# Mutating a nanobody against a bacterial ester cyclase

Target ester cyclase: MTKRTQLEHIARRWISLWCSPTDWKLFDQLHADHFEDCSSAGRPGTKEGFASGLREMLWAFPDLTTTVEDLVIDEQQSRVSVRWRAQGLNKHSFLGNEATHKESIITGIEIIDIIDDKIVKRWGEWDVSLCFNN

Starting nanobody (both chains numbered sequentially): QVQLQESGGGLVQAGGSLRLSCAASGTISGIGVDGWYRQAPGKQREWVAGINDGGNTAYADFVKGRFTISRDNAKNTVFLQMNSLKPEDTAVYYCNRREVDPYGEPIPWGKGTQVTVSS

Modelled complex:
């Protein structure tokens, strides 16, 4: 398996965590103990804080599915950028908004740094406009 | 392309049980989640249950312990054991697989299997 293919596989397995049901053993395996979420949106930027954010999303969208729309890979820096699309029925409050009880779409871009097959750092930006478009 | 075939539906009295099967033809190579969905006449298709490649499961609120999703990887088959059936469970049941990176074409829906629960 090439380095490029290894980085792609890690990124796809990572995005699969945003699909219901989530593989929490895989969550633990993919993130370094010293993982840093650089876009924590007010949560602690730790691995536990990141897990808490994922639990909130899975609660809000019990049928959540997420797809990879595009990958950009920097083999030299072991860095992957992922453009993704998540979809689910909004059944509970999310990001301070009441449940809409409608099918919702959320898109975003993530950048992750990978060392020794573990994600050590994450930056992310999300577009929730289609989720809460009232 | 993967094709899905649902079976095991039928007519059953309220309180009864059915076991649905979903057989996949072809090779599943992508990362994803298998799921059961249902559609009653005049309603939208709704998610019932999911199972991932690691065997983790999740269920819609209305299931409340009555249904169990499982998979036999050797036979490439997903099951839905339905117990304590109610008339409101009457629907056509479909299986489908949602892949993280759906190459080219999404997996097409099968014909489904009719479940009818009489009072």
């Amino acid at each position: 398996m090439t380095k490029r293919t290894q980085l792609e596989h890690i990124a796809r397995r990572w995005i699969s965590l945003w699909c219901s049901p989530t593989d929490w053993k895989l969550f633990d395996q993919l993130h370094a103990d010293h993982f840093e979420d650089c876009s924590s949106a007010g949560r602690p930027g730790t691995k536990e804080g990141f897990a808490s954010g994922l639990r909130e999303m899975l609660w809000a969208f019990p049928d959540l599915t997420t797809t990879v729309e595009d990958l950009v890979i920097d083999e030299q820096q072991s860095r992957v950028s992922v453009r993704w699309r998540a979809q689910g029925l909004n059944k509970h409050s999310f990001l301070g908004n009441e449940a809409t009880h409608k099918e919702s779409i959320i898109t975003g871009i993530e950048i992750i740094d990978i060392i020794d097959d573990k994600i050590v750092k994450r930056w992310g930006e999300w577009d929730v406009s289609l989720c809460f478009n009232n | 392309q993967v094709q899905l075939q649902e079976s095991g539906g039928g007519l059953v009295q309220a309180g009864g049980s059915l076991r649905l099967s979903c057989a996949a033809s072809g090779t599943i190579s992508g990362i994803g989640v298998d799921g059961w969905y249902r559609q009653a006449p005049g309603k939208q298709r709704e998610w019932v249950a999911g199972i991932n490649d690691g065997g983790n499961t999740a269920y819609a609120d209305f299931v409340k312990g009555r249904f169990t999703i499982s998979r036999d990887n050797a036979k490439n088959t997903v099951f839905l054991q339905m117990n304590s059936l109610k008339p409101e469970d009457t629907a056509v049941y479909y299986c489908n697989r949602r892949e993280v990176d759906p190459y080219g074409e999404p997996i097409p829906w099968g014909k489904g299997t009719q479940v009818t629960v009489s009072s």

All structures and binding effects described here are computed predictions, not measurements.

## Round 1: E99G/P102A/E105P

How does E99G/P102A/E105P in CDR3 compare with the starting design, the first parent?

Prediction: It is predicted to bind far worse, and the parent stays. Binder E99 and P102 only graze target T67, and E105 has no steady partner. The variant cannot be placed reliably, which such light contacts do not explain. Adding glycine and relocating proline may disturb the loop's shape.

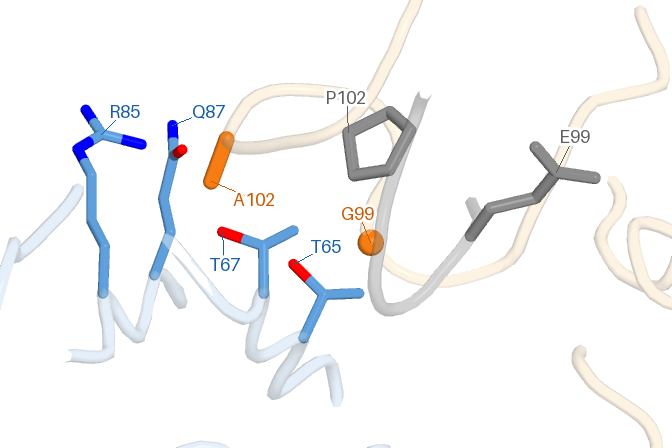
P102A/E99G laid onto the parent's pose near target T65, T67, R85 and Q87, with old side chains gray, new ones orange and target residues blue. Dashes in these pictures mark polar contacts in a single prediction; the discussion ignores those that don't recur across predictions.

## Round 2: R98K

What does exchanging one positive side chain for another do in CDR3?

Prediction: R98K is strongly favored by the calculation and becomes the parent. Lysine rests against target T65, as arginine does, while binder N56 gains contact with target D23. The slimmer side chain may let the nanobody settle more snugly without changing its charge.

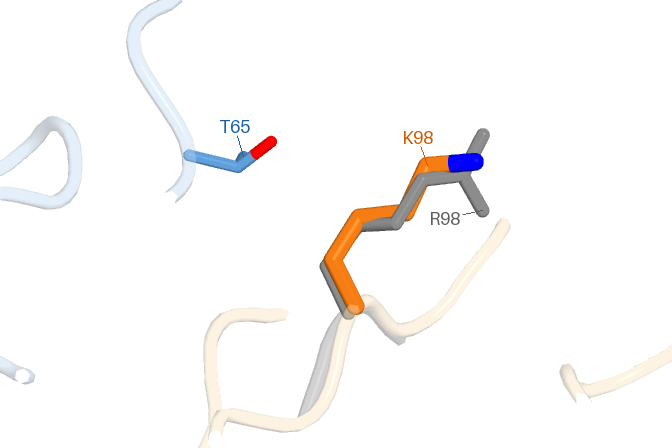
R98K beside target T65.

## Round 3: N52W/V100T/Y103L

How does N52W/V100T/Y103L, spanning CDR2 and CDR3, fare?

Prediction: It is a far poorer predicted binder and is dropped. In the parent, N52 packs against target P21 and hydrogen-bonds to its backbone. Binder V100 nestles among target R12, I15, S16 and V68, with a backbone hydrogen bond to V68, while binder Y103 hydrogen-bonds to R12.

No dependable pose emerges for the variant. Tryptophan may crowd P21, threonine adds polarity where valine packs, and leucine lacks tyrosine's hydroxyl; any could contribute.

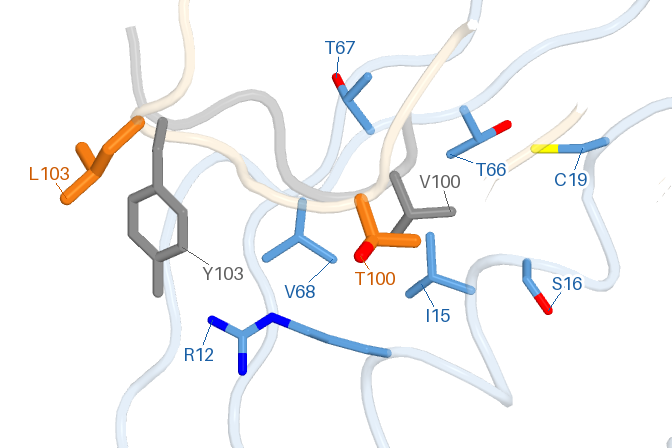
V100T/Y103L laid onto the parent's pose near target R12, I15, S16 and V68.

## Round 4: T57Y/A58R/V100Y

What follows when T57Y/A58R/V100Y enlarges three side chains?

Prediction: The combination is predicted to be very damaging, so the parent stands. In CDR2, T57 brushes target P21 and A58 packs against it, while binder V100 sits between the target's helix and strand. The variant's placement is uncertain, perhaps because arginine or tyrosine overfills a space suited to a small residue.

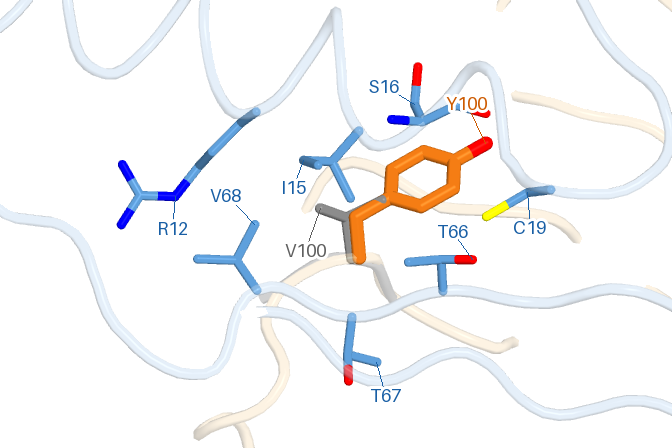
V100Y laid onto the parent's pose near target R12, I15, S16 and V68.

## Round 5: I31W/A58V/Y103W

How does the added nonpolar bulk of I31W/A58V/Y103W affect the design?

Prediction: The variant is far inferior by the score and is set aside. The parent's I31, in CDR1, lies against target R12 and R13, its A58 meets P21, and its Y103 bonds to R12. No clear binding arrangement remains. The tryptophans may fit the helix poorly, or valine may crowd P21.

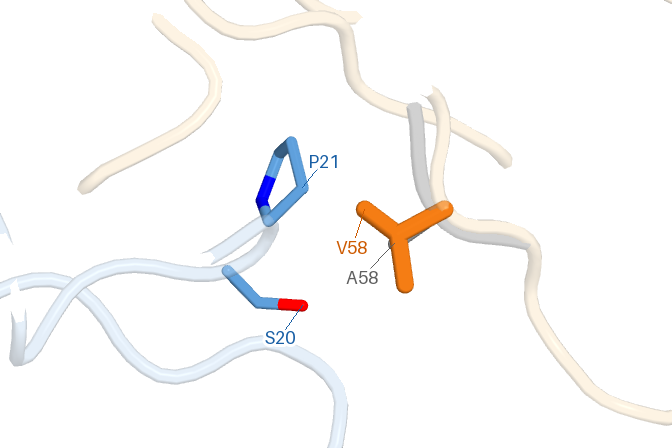
A58V laid onto the parent's pose beside target S20 and P21.

## Round 6: G54D/V100I/D101N

G54D/V100I/D101N moves a negative charge from CDR3 to CDR2 and lengthens a valine. What results?

Prediction: The calculation strongly disfavors it, and the parent is kept. Binder G54 has no steady contact, but D101 packs against target R12 and forms a salt bridge with it. Neutral asparagine cannot preserve that charge pairing, and isoleucine may crowd V100's site. With no trustworthy pose for the variant, both remain inferences.

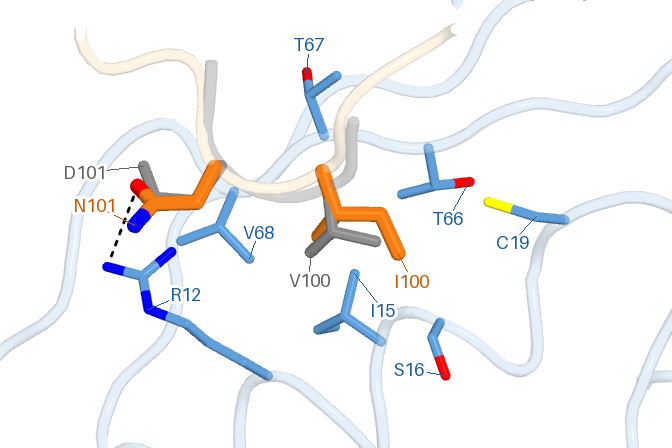
V100I/D101N near target R12, I15, S16 and V68.

## Round 7: V33D/N56S/T57I

What is the effect of V33D/N56S/T57I in CDR1 and CDR2?

Prediction: This variant is predicted to bind much worse and is discarded. Binder V33 lightly touches target C19, S20, P21 and T65, while binder N56 packs against P21 and D23 and T57 skims P21. The new contacts cannot be assigned. Aspartate may be costly to shield from water, and serine may lack asparagine's reach.

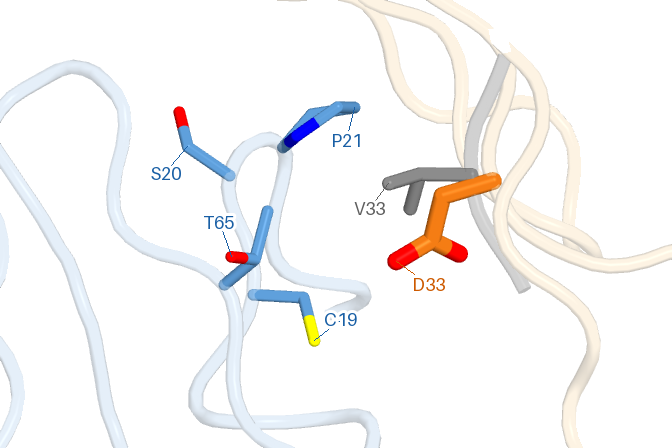
V33D laid onto the parent's pose near target C19, S20, P21 and T65.

## Round 8: G50V/N52L/K98Q

How does G50V/N52L/K98Q compare with the parent?

Prediction: By the score it is far inferior, and nothing carries forward. Binder G50 grazes target P21, binder N52 bonds to that proline's backbone, and binder K98 meets target T65. The variant finds no convincing pose. Leucine's side chain cannot hydrogen-bond, valine needs more room than glycine, and glutamine removes a charge, but their effects cannot be separated.

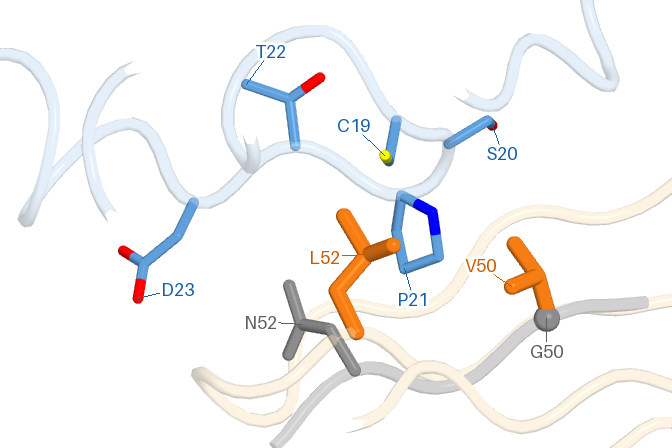
N52L/G50V laid onto the parent's pose near target S20, P21, T22 and D23.

## Round 9: E99S/P102A/G104I

What happens with E99S/P102A/G104I in CDR3?

Prediction: The set is predicted to be advantageous and joins R98K in the new parent. Where binder P102 packs against target T67, A102 makes a backbone hydrogen bond with target V68 and packs against E69. Binder S99 only brushes target T66 and T67, and position 104 still lacks a steady partner.

Alanine has the backbone NH that proline lacks, a plausible source of the gain, though no variant isolates it. P102A also appears in round 1, so its value probably depends on the surrounding sequence.

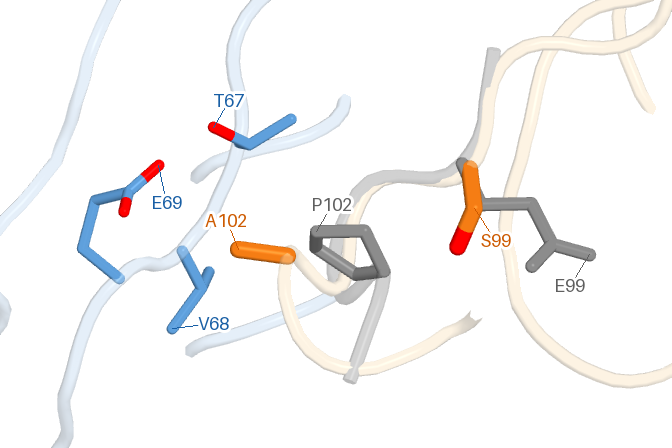
P102A/E99S beside target T67, V68 and E69.

## Round 10: I31M/N56D/D101A

What does I31M/N56D/D101A, one mutation in each CDR, do?

Prediction: It yields a much poorer predicted binder, leaving the parent in place. Binder I31 lies along target R12 and R13, N56 meets target P21 and D23, and D101 pairs with R12. The variant has no reliable placement. Alanine cannot form the salt bridge, D56 may repel target D23, and flexible methionine may pack less neatly.

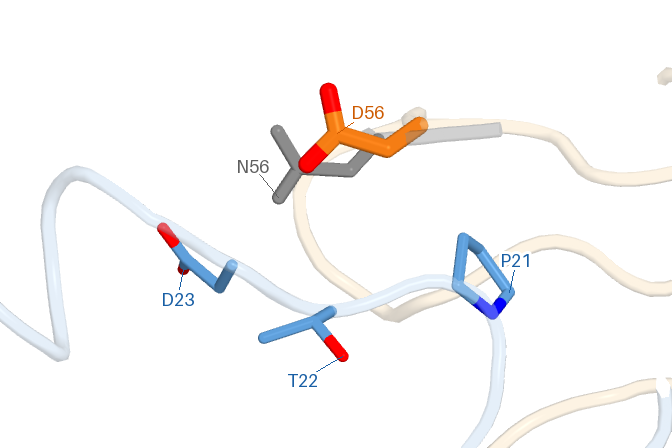
N56D beside target P21, T22 and D23.

## Round 11: D101S

What does D101S do on its own?

Prediction: D101S is predicted to be highly damaging and is not retained. Aspartate's packing and salt bridge with target R12 give way to a hydrogen bond from serine, and binder Y103 gains packing against R12. These new contacts apparently cannot replace the charge pairing, which fits the poor predictions for the variants carrying D101N and D101A.

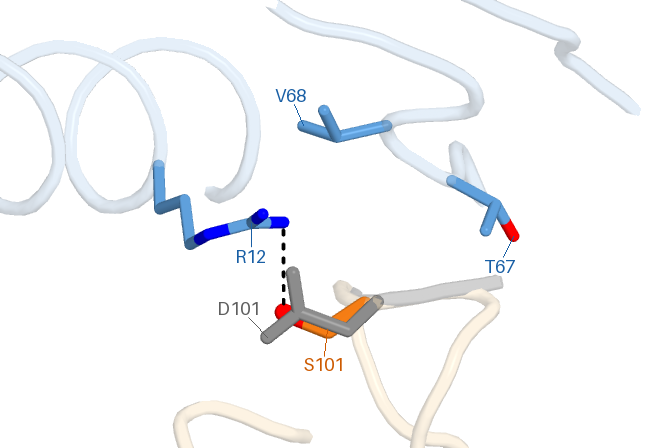
D101S near target R12, T67 and V68.

## Round 12: A102G

How does removing a methyl group through A102G affect the design?

Prediction: A102G is predicted to be tolerated, scoring about level with the parent, which stays. Glycine keeps the backbone hydrogen bond to target V68 but loses the packing against target E69. This suggests that the backbone matters more here than the methyl group.

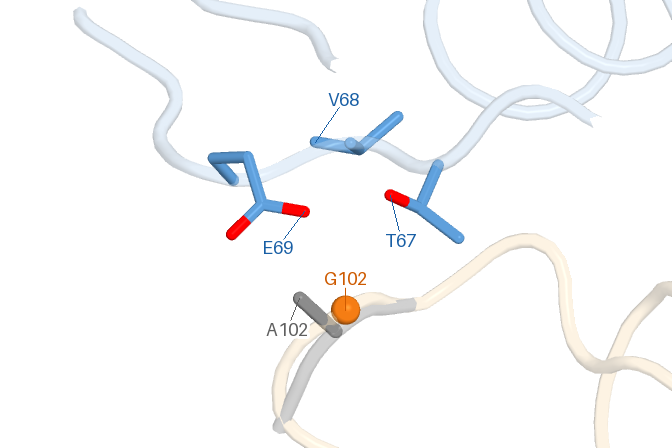
A102G beside target T67, V68 and E69.

## Round 13: V33G/I51R/V100A

V33G/I51R/V100A trims two valines and adds an arginine. How does it fare?

Prediction: It is heavily disfavored by the calculation and is dropped. Binder V33 and I51 both graze target P21, while V100 in this parent packs against target S16 and bonds to the V68 backbone. The variant's pose is unresolved. Smaller residues may leave gaps, and arginine may disrupt the nanobody's own packing.

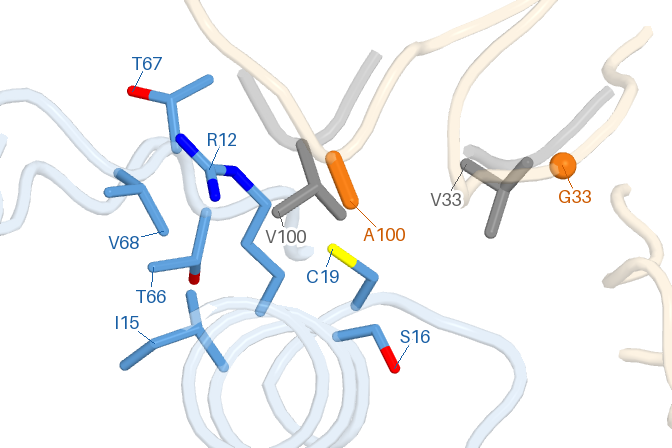
V100A/V33G laid onto the parent's pose near target I15, S16, C19 and V68.

## Round 14: S99T

What comes of adding a methyl group through S99T?

Prediction: S99T is predicted to bind about as well as the parent, which keeps serine. Both residues make only glancing contact with target T66 and T67, so the methyl probably has little to gain or disturb.

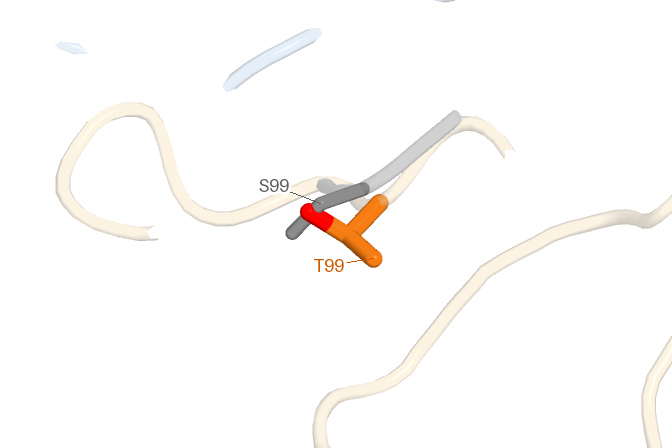
S99T, with no target residue close enough to be drawn.

## Round 15: N52M/T57F/D101W

What happens when N52M/T57F/D101W replaces polar side chains with larger, hydrophobic ones?

Prediction: The variant is predicted to bind far worse, and the parent remains. Binder N52 bonds to target P21, T57 skims the same proline, and D101 pairs with target R12. No credible pose survives the mutations. Losing the hydrogen bond and salt bridge is a plausible cause, though added bulk may contribute.

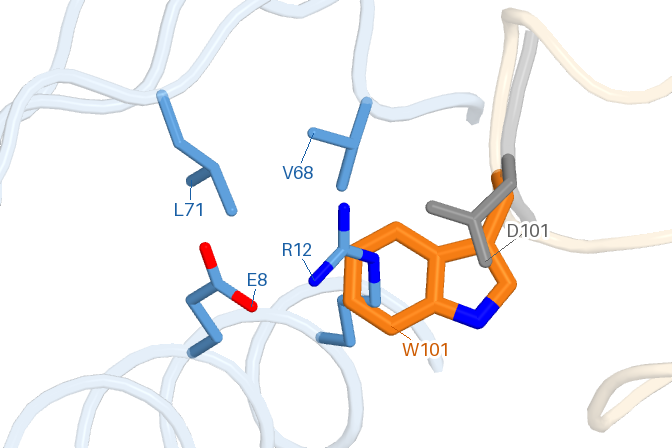
D101W laid onto the parent's pose near target E8, R12, V68 and L71.

## R98K/E99S/P102A/G104I and what the target wants

The overall best design combines rounds 2 and 9. It has a confidently modelled interface and is predicted to bind far better than the start.

Final sequence: QVQLQESGGGLVQAGGSLRLSCAASGTISGIGVDGWYRQAPGKQREWVAGINDGGNTAYADFVKGRFTISRDNAKNTVFLQMNSLKPEDTAVYYCNRKSVDAYIEPIPWGKGTQVTVSS

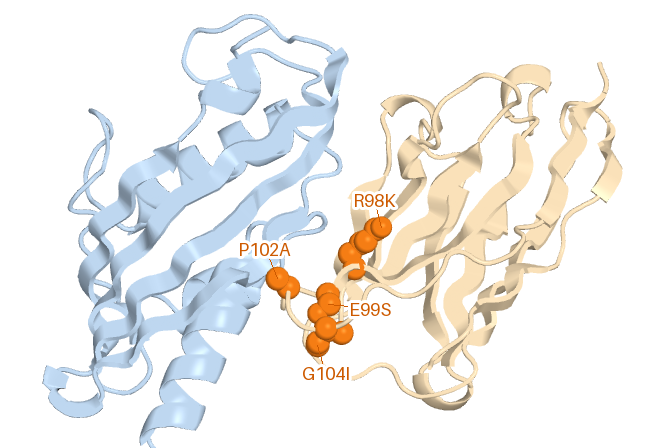
The whole final complex, with the target pale blue, the binder pale orange and the side chains of R98K/E99S/P102A/G104I as orange spheres.

At the target's helix, the predictions favor a negative side chain at binder position 101, where aspartate pairs with target R12. Hydrophobic binder residues I31 and V100 pack alongside. Along the target's strand, they favor lysine over arginine at binder position 98, against T65, and backbone hydrogen bonds from binder positions 100 and 102 to V68. Alanine or glycine serves at 102, and serine or threonine at 99.

Around target P21, the favored design keeps compact binder residues: N52 for its hydrogen bond, N56 reaching target D23, and small A58. Framework W47, never varied, rests against target P62 and D63.

The predictions argue most directly against removing the charge of binder D101. They also disfavor combinations that add bulk or charge around target P21 or replace binder V100, although those mutations are never tested alone.